# Editing a minibinder against a plasmid stabilization protein

The target is a plasmid stabilization protein from Bacillota, or possibly one domain of it.

Target sequence: MNQIYNVKWSESGLTELARMYGYPSEVKERIYNDSLKRLKHTPIQMARPIPFGEWEGYWARMGLYQVTLIFEVDDHNQTIWIDGIKHKRQDLYWRKSLQSEKNSDQ

The starting binder has 74 residues: RPAERQEATEASLRLLLAIGDLEEKIEESIYRYFEGKKRGLSREGARRIFARLASLRREHAALSKQLAELRARQ

Predicted complex (target, then binder):
């Protein structure tokens, strides 16, 4: 199936990307730019549906640096909406206890 | 999707990245203060950390205001 999509980040998705603790801004920007290319062609072929929870009905696909891009497909408008992102936390020496508290606020 | 979804702009990306960097620096400064106190942080050292923290918080507030103004326009 040869489908081409417009890939968009929602404000909430971009906020999650920007708040990825332990990732330099250059890395976040590379993840952003890569996502626009990665999901443009046949986004679902290498993706998994999310079966339940807050992201039920969304798709998950690996992005650059092993992040998980969480997106919804709008076939009517040929648009991919990236509404979330998951990442492995970076172990920063100074952040051990603070990172635990921050994660509980989400 | 009943929730209104807004496409992020390039300006939003730049502000969000800058705000995130400031938040990490603020958290690092707070951590350094408490760890430094355990290791005998001097009054001069503490004053420098507080001055940096104040500067970071002022910049964070300014950028947060710009982001809020940007979002209020769209």
């Amino acid at each position: 199936m040869n489908q081409i999509y417009n890939v968009k980040w929602s404000e909430s998705g971009l906020t999650e990307l920007a708040r990825m603790y332990g990732y330099p801004s250059e890395v976040k920007e590379r993840i952003y730019n890569d996502s626009l290319k990665r999901l443009k062609h046949t986004p679902i072929q290498m993706a998994r549906p999310i079966p339940f929870g807050e992201w039920e009905g969304y798709w998950a696909r690996m992005g650059l640096y092993q992040v998980t891009l969480i997106f919804e497909v709008d076939d009517h408008n040929q648009t991919i909406w990236i509404d979330g992102i998951k990442h492995k936390r970076q172990d920063l020496y100074w952040r051990k206890s603070l990172q635990s508290e921050k994660n509980s606020d989400q | 999707r009943p929730a209104e979804r807004q496409e992020a702009t390039e300006a939003s990306l730049r502000l969000l990245l800058a705000i995130g960097d400031l938040e990490e620096k603020i958290e690092e400064s707070i951590y350094r203060y408490f760890e430094g106190k355990k290791r005998g942080l001097s009054r001069e050292g503490a004053r420098r950390i507080f001055a940096r923290l104040a500067s970071l918080r002022r910049e964070h507030a300014a950028l947060s205001k710009q982001l809020a103004e940007l979002r209020a326009r769209q």

The site spans a strand region, including target K8, W9, W81 and D83, and a helical face, including target E11, L14, Y32 and the nearby loop residue Y21. The binder meets it with an N-terminal loop, its first helix and R71 from its second helix. All structures and outcomes here are computed predictions, untested by experiment. Edits always refer to binder residues, and the starting design is the first running best.

## 1. E27I and R32F

With E27I and R32F, the binder is predicted to bind more strongly than the running best. In the first helix, E27 lies against target Y21 and W94 and pairs with R95. Isoleucine keeps only the Y21 contact, while position 32 has no steady partner before or after. A nonpolar side chain may suit the tyrosine ring, though the edits cannot be credited separately. Both are carried forward.

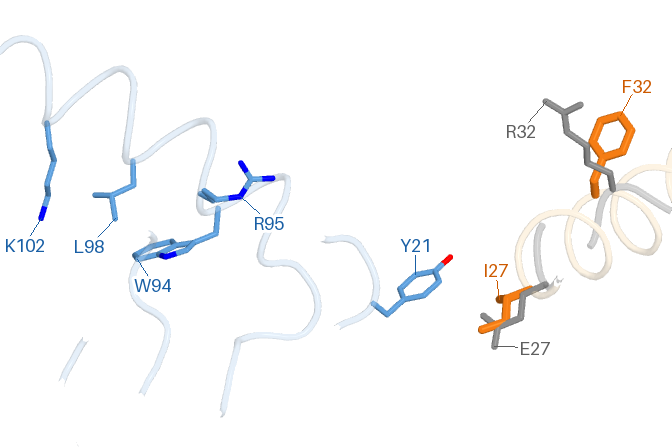
E27I and R32F near target Y21, W94 and R95, with old side chains gray, new ones orange and target residues blue. These views use one predicted model apiece and draw its polar contacts as dashes; the discussion ignores those that don't recur across predictions.

## 2. E7L and R71E

Grafting E7L and R71E onto the running best greatly loosens its predicted grip. In the loop, leucine still rests on target K8 and W81 but cannot form the salt bridge to K8. R71 pairs with target E11 and hydrogen-bonds to T15, whereas glutamate puts a like charge beside E11. Binder S12 also loses its hydrogen bond to E11. Repulsion is a plausible cause, though either edit could contribute.

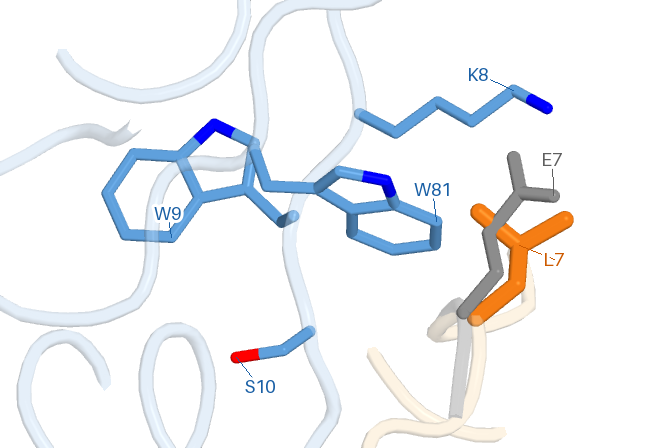
E7L beside target K8, W9, S10 and W81.

## 3. E7W

The binder is changed by E7W, with essentially no net effect on predicted binding. Tryptophan keeps the packing on target K8 and W81, while the K8 salt bridge goes, as do some helix contacts, including that of binder S12 with target E11. The bridge seems dispensable, at least with a large ring in its place, which casts more suspicion on R71E in candidate 2. The running best keeps E7.

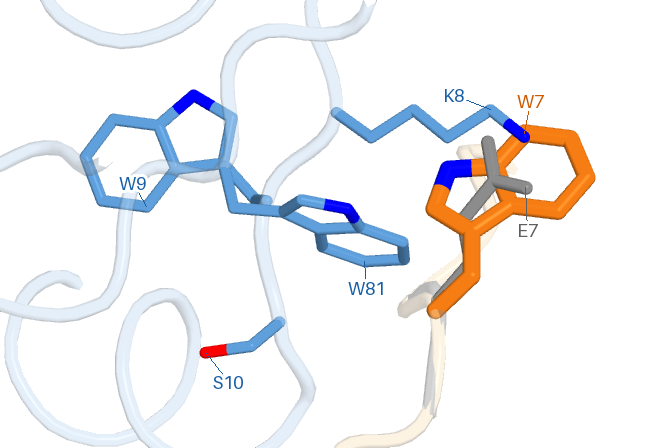
E7W beside target K8, W9, S10 and W81.

## 4. L17D and E28M

The candidate with L17D and E28M is expected to bind far more weakly than the running best. Binder L17 sits against target A18 and K28, with a backbone hydrogen bond to S25, while binder E28 only grazes target Y21. After the edits, the binder has no reliable placement. Putting a charge into the leucine's packing site is the likelier cause, but this pair does not isolate it.

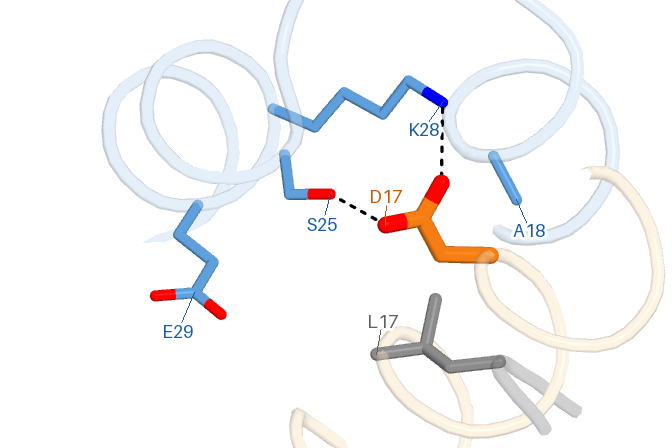
L17D among target A18, S25, K28 and E29.

## 5. E24H and I27L

Adding E24H and I27L loosens the modelled grip. E24 lies on target Y21 and hydrogen-bonds to the G22 backbone, whereas histidine just brushes G22. Leucine at 27 loses the isoleucine's contact with Y21 and finds no steady replacement. Binder L17 gains a contact with target E29, but both edited positions have let go of the tyrosine, which may explain the decline.

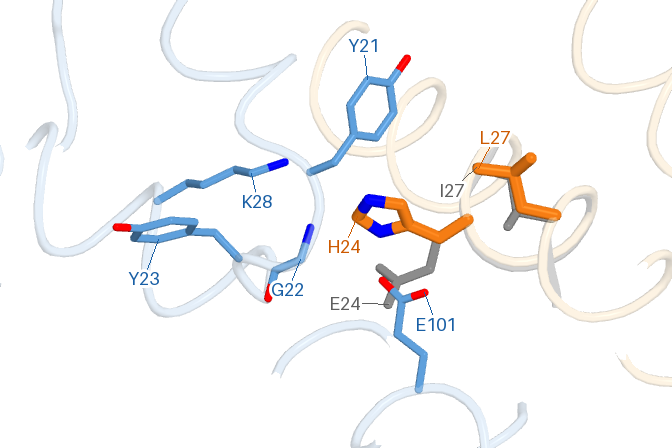
E24H and I27L near target Y21, G22 and Y23, with the old binder laid onto the new pose.

## 6. L13I

The edit is L13I, and what follows is a large impairment of predicted binding. Both side chains pack on target L14 and Y32. The losses are elsewhere in the helix: binder S12 drops its hydrogen bond to target E11, and binder L17 and D21 drop theirs to S25. Isoleucine branches closer to the backbone, which may seat the helix differently on this hydrophobic patch.

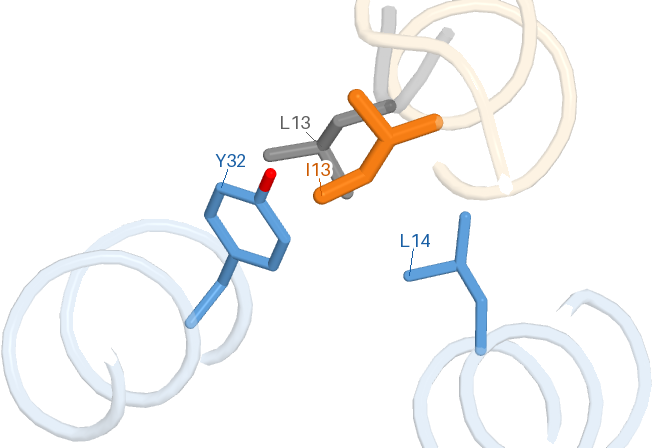
L13I against target L14 and Y32.

## 7. L17R

With L17R, the binder is predicted to bind far more weakly than the running best. The leucine's packing on target A18 and K28 gives way to a complex that cannot be placed with any certainty. This time the edit stands alone. With candidate 4, it suggests that the site wants a nonpolar side chain and tolerates neither charge.

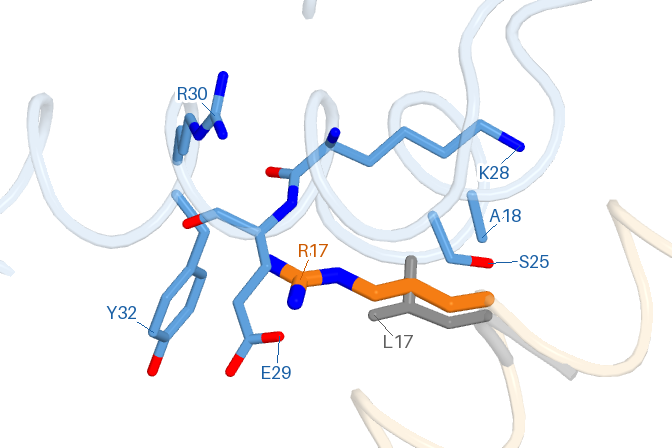
L17R near target A18, S25, K28 and E29, with the variant laid onto the earlier design's pose.

## 8. T9V

Grafting on T9V sharply weakens the computed grip. T9, in the loop just before the first helix, only skims target E11 and L14, yet the valine variant has no dependable pose. The contacts do not explain this. Valine is similar in shape but lacks the hydroxyl, so one possibility is that threonine caps the start of the binder's helix.

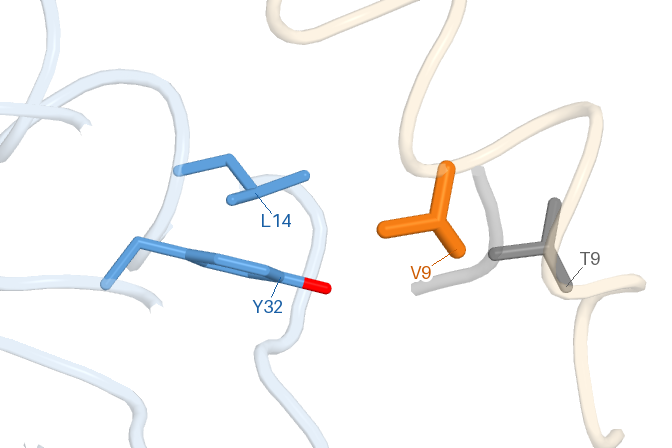
T9V near target L14 and Y32.

## 9. E7D and L16K

The binder takes E7D and L16K, and predicted binding is impaired. Aspartate keeps the salt bridge to target K8 but no longer reaches W81. Binder L16 packs on target L14 and T15; lysine stays on L14, hydrogen-bonds to T15 and pairs with E11. However, the pose shifts, binder A8 and S12 lose contacts with E11, and R71 loses T15. The new polar contacts may come at the expense of established ones.

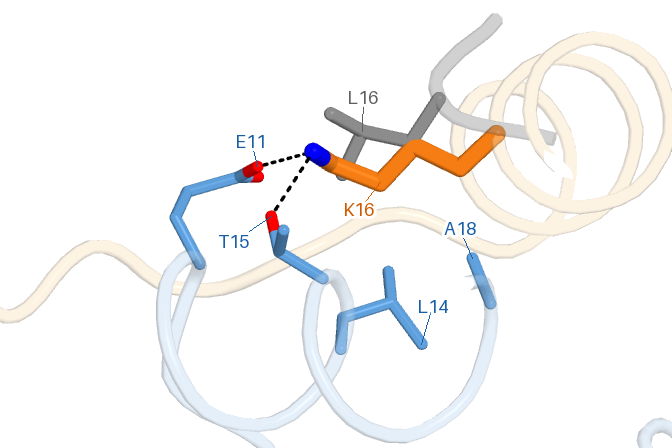
L16K among target E11, L14, T15 and A18.

## 10. D21Y and R71N

With D21Y and R71N, the binder is expected to bind more weakly than the running best. Tyrosine reduces the hydrogen bond between binder D21 and target S25 to a glancing touch. Asparagine at 71 hydrogen-bonds to target E11, but gives up the salt bridge and the reach to T15. Binder A8, S12 and L17 also lose contacts. Both edited sites are weakened, so either could be responsible.

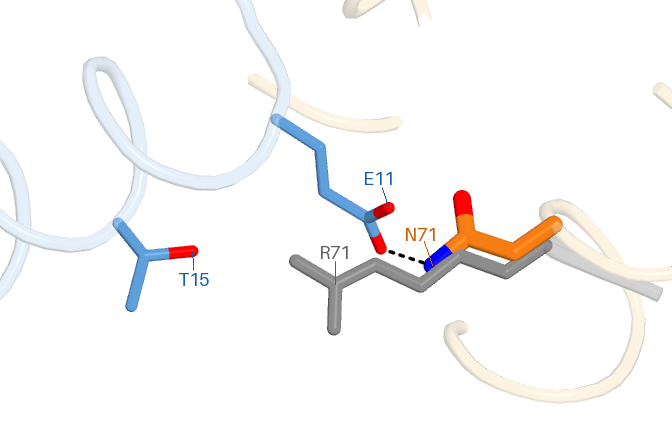
R71N beside target E11 and T15.

## 11. E24G and I30K

Grafting on E24G and I30K improves the predicted grip. Glycine gives up the hydrogen bond to target G22 and most of the contact with Y21. Binder E23 now packs on Y21 and hydrogen-bonds to it, leaving target R19. Lysine at 30 pairs with target E101, where isoleucine had no steady partner, while binder R71 loses T15. The gain could come from room around the tyrosine or from the new charge pair. Both edits are carried forward.

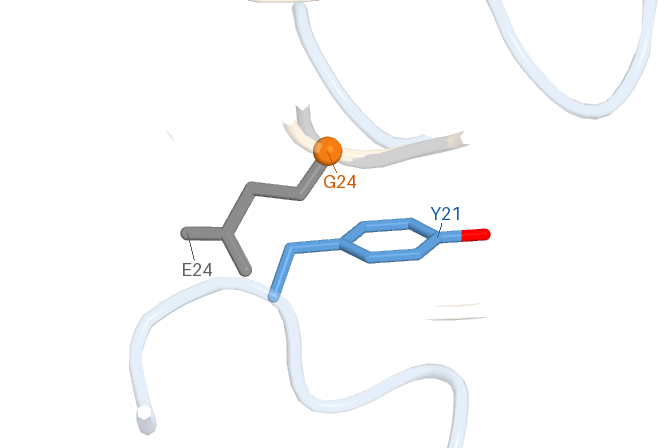
E24G near target Y21, with the old binder laid onto the new pose.

## 12. R14I and E23T

The edits are R14I and E23T, and the result is a large impairment of modelled binding. Isoleucine abandons the salt bridge between binder R14 and target E29. Threonine at 23 still packs on target Y21 but loses the hydrogen bond. Binder L16 picks up target A18, evidently too little to compensate. The lost polar contacts probably matter, although their shares are unknown.

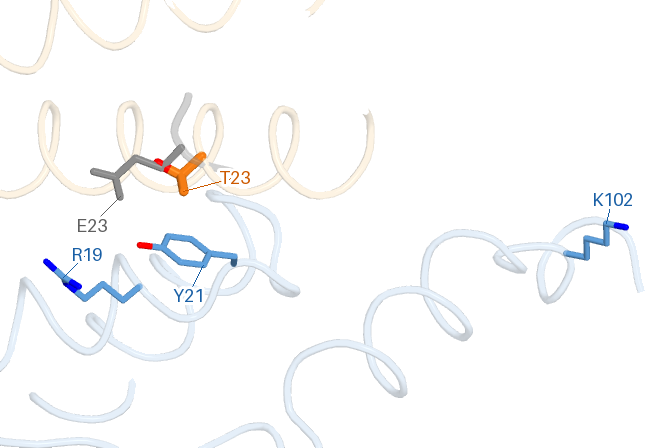
E23T near target R19, Y21 and K102.

## 13. L16I and I27V

The candidate carrying L16I and I27V is predicted to bind more weakly than the running best. Position 16 packs on target L14 either way. I27 by now touches target Y21, L98 and E101, and the shorter valine holds none of them steadily. That lost reach is the visible explanation, though branching at 16 could also have a cost.

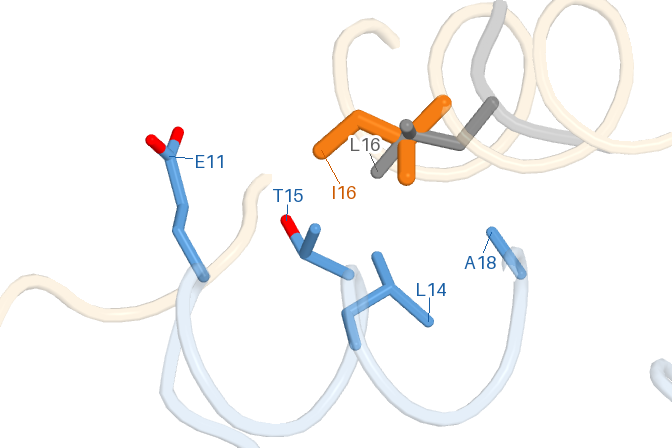
L16I among target E11, L14, T15 and A18.

## 14. R1Q and L13V

Introducing R1Q and L13V loosens the computed grip. Neither residue at position 1 has a steady target contact, and valine at 13 still meets target L14 and Y32. The list of partners therefore explains little. Valine, like isoleucine in candidate 6, is β-branched, which suggests that this patch prefers leucine's shape or its greater ease in a helix.

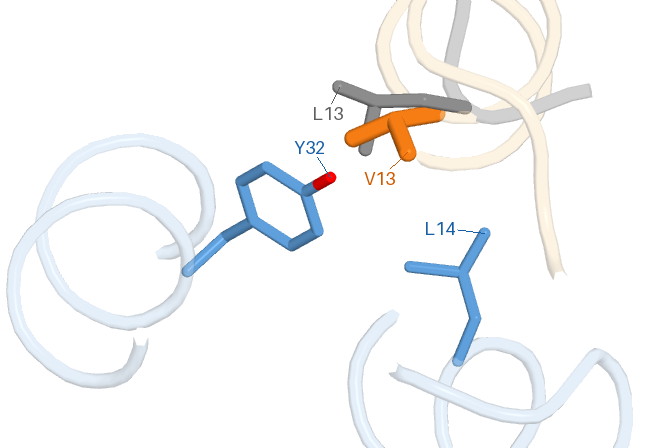
L13V against target L14 and Y32.

## 15. Q6E and F34Y

The binder is changed by Q6E and F34Y, and predicted binding stays about level. Loop position 6 keeps its packing on target E11 and its backbone-to-backbone hydrogen bond, while position 34 has no steady partner either way. A main-chain bond depends little on the side chain, which may be why glutamate is tolerated here. Neither edit is kept.

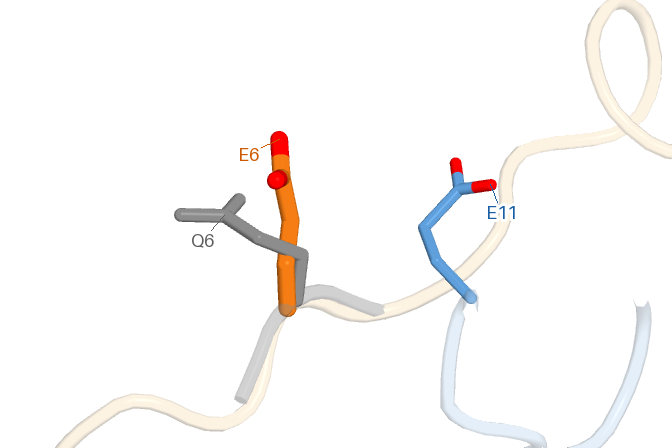
Q6E beside target E11.

## 16. E7S and I27L

With E7S and I27L, the binder is expected to bind more weakly than the running best. Serine touches target W81 but loses K8 altogether. Leucine at 27 holds target Y21 but not L98 or E101. Binder D21 gains a salt bridge with target K28, while A8 loses its packing on E11. Thinner packing at either edited position could account for the result.

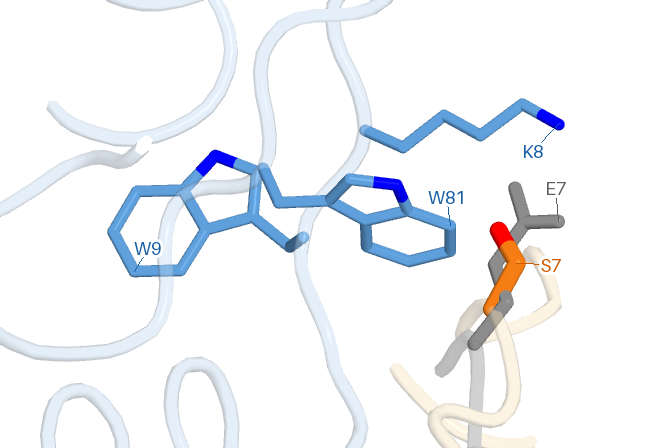
E7S near target K8, W9 and W81.

## 17. E23R

Grafting on E23R greatly loosens the predicted grip. Like glutamate, arginine packs on target Y21 and hydrogen-bonds to it, but it also brings positive charge close to target R19. Binder L17 loses its contact with target A18. With the tyrosine contacts preserved, repulsion is the likely cause, even though E23 in the running best makes no salt bridge with R19.

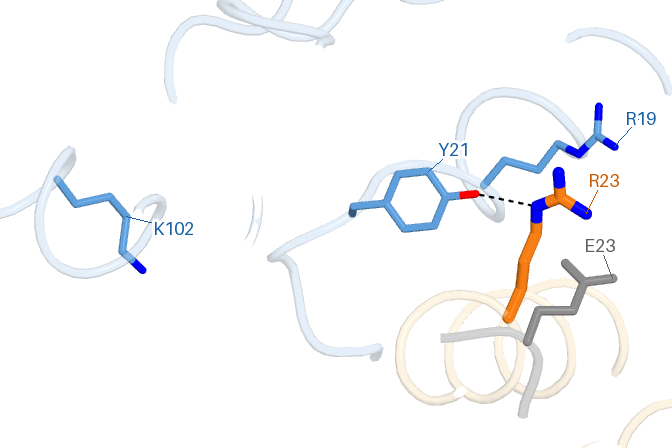
E23R near target R19, Y21 and K102.

## 18. L16A

The binder is changed by L16A, and predicted binding is enhanced. Alanine keeps the leucine's contact with target L14, and binder R71 regains its hydrogen bond to target T15. A methyl group seems sufficient here, and removing bulk may let the arginine settle. This fits the weaker predictions with lysine and isoleucine at 16, though both came with other edits. L16A is carried forward.

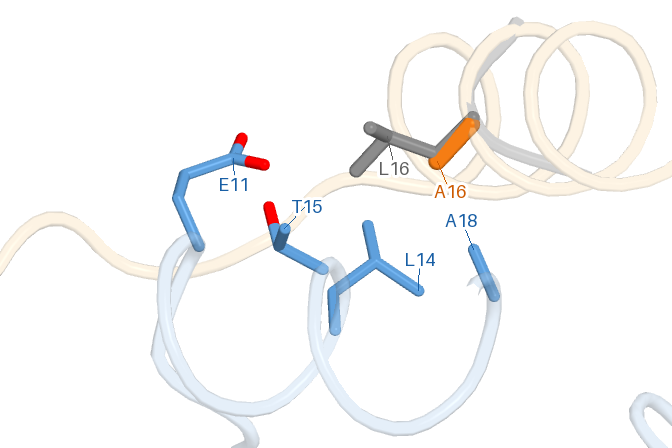
L16A among target E11, L14, T15 and A18.

## 19. R5Q and E7D

With R5Q and E7D, the binder is predicted to bind far more weakly than the running best. R5 pairs with target E72 and D83 and lies on W81, while E7 holds K8 and W81. Neither replacement makes a steady contact. The pose shifts, and binder Q6 and A8 lose their backbone hydrogen bonds to target E11 and W9. Aspartate still held K8 in candidate 9, so losing the arginine is probably what releases the loop.

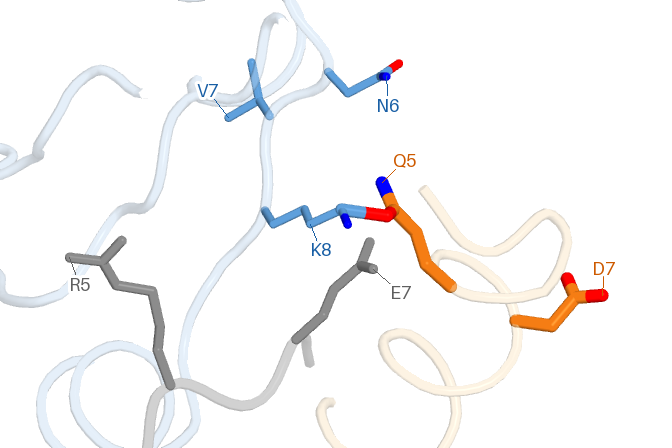
R5Q and E7D near target N6, V7 and K8, with the old binder laid onto the new pose.

## The overall best design

Candidate 18 is the best, carrying L16A, E24G, E27I, I30K and R32F. It is predicted to bind far more strongly than the start, and its interface is modelled with confidence.

Final sequence: RPAERQEATEASLRLALAIGDLEGKIIESKYFYFEGKKRGLSREGARRIFARLASLRREHAALSKQLAELRARQ

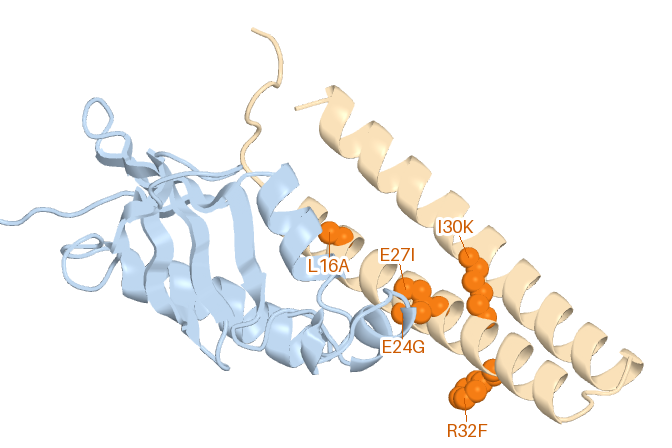
The whole final complex, with the target pale blue, the binder pale orange and side chains that differ from the start as orange spheres.

## What this target wants from a binder

Along the target's strands, the predictions favor a loop held by backbone hydrogen bonds from binder positions 6 and 8, with arginine at 5 facing target E72 and D83. Position 7 accepts glutamate or tryptophan, both able to cover target K8 and W81. Threonine at 9 is worth keeping despite its slight contact.

On the helical face, they favor leucine at 13 against target L14 and Y32, leucine at 17 against A18 and K28, and a small alanine at 16. Around target Y21, the preferred arrangement is glutamate at 23, glycine at 24 and isoleucine at 27, though the last two were only tested alongside other edits. The polar support comes from binder R71 at target E11 and T15, and from binder D21 at target S25.

The predictions disfavor charge at 17, β-branching at 13, and like charges facing target R19 or, probably, E11. Nonpolar residues are not interchangeable here: even swapping leucine for isoleucine can cost much of the predicted binding.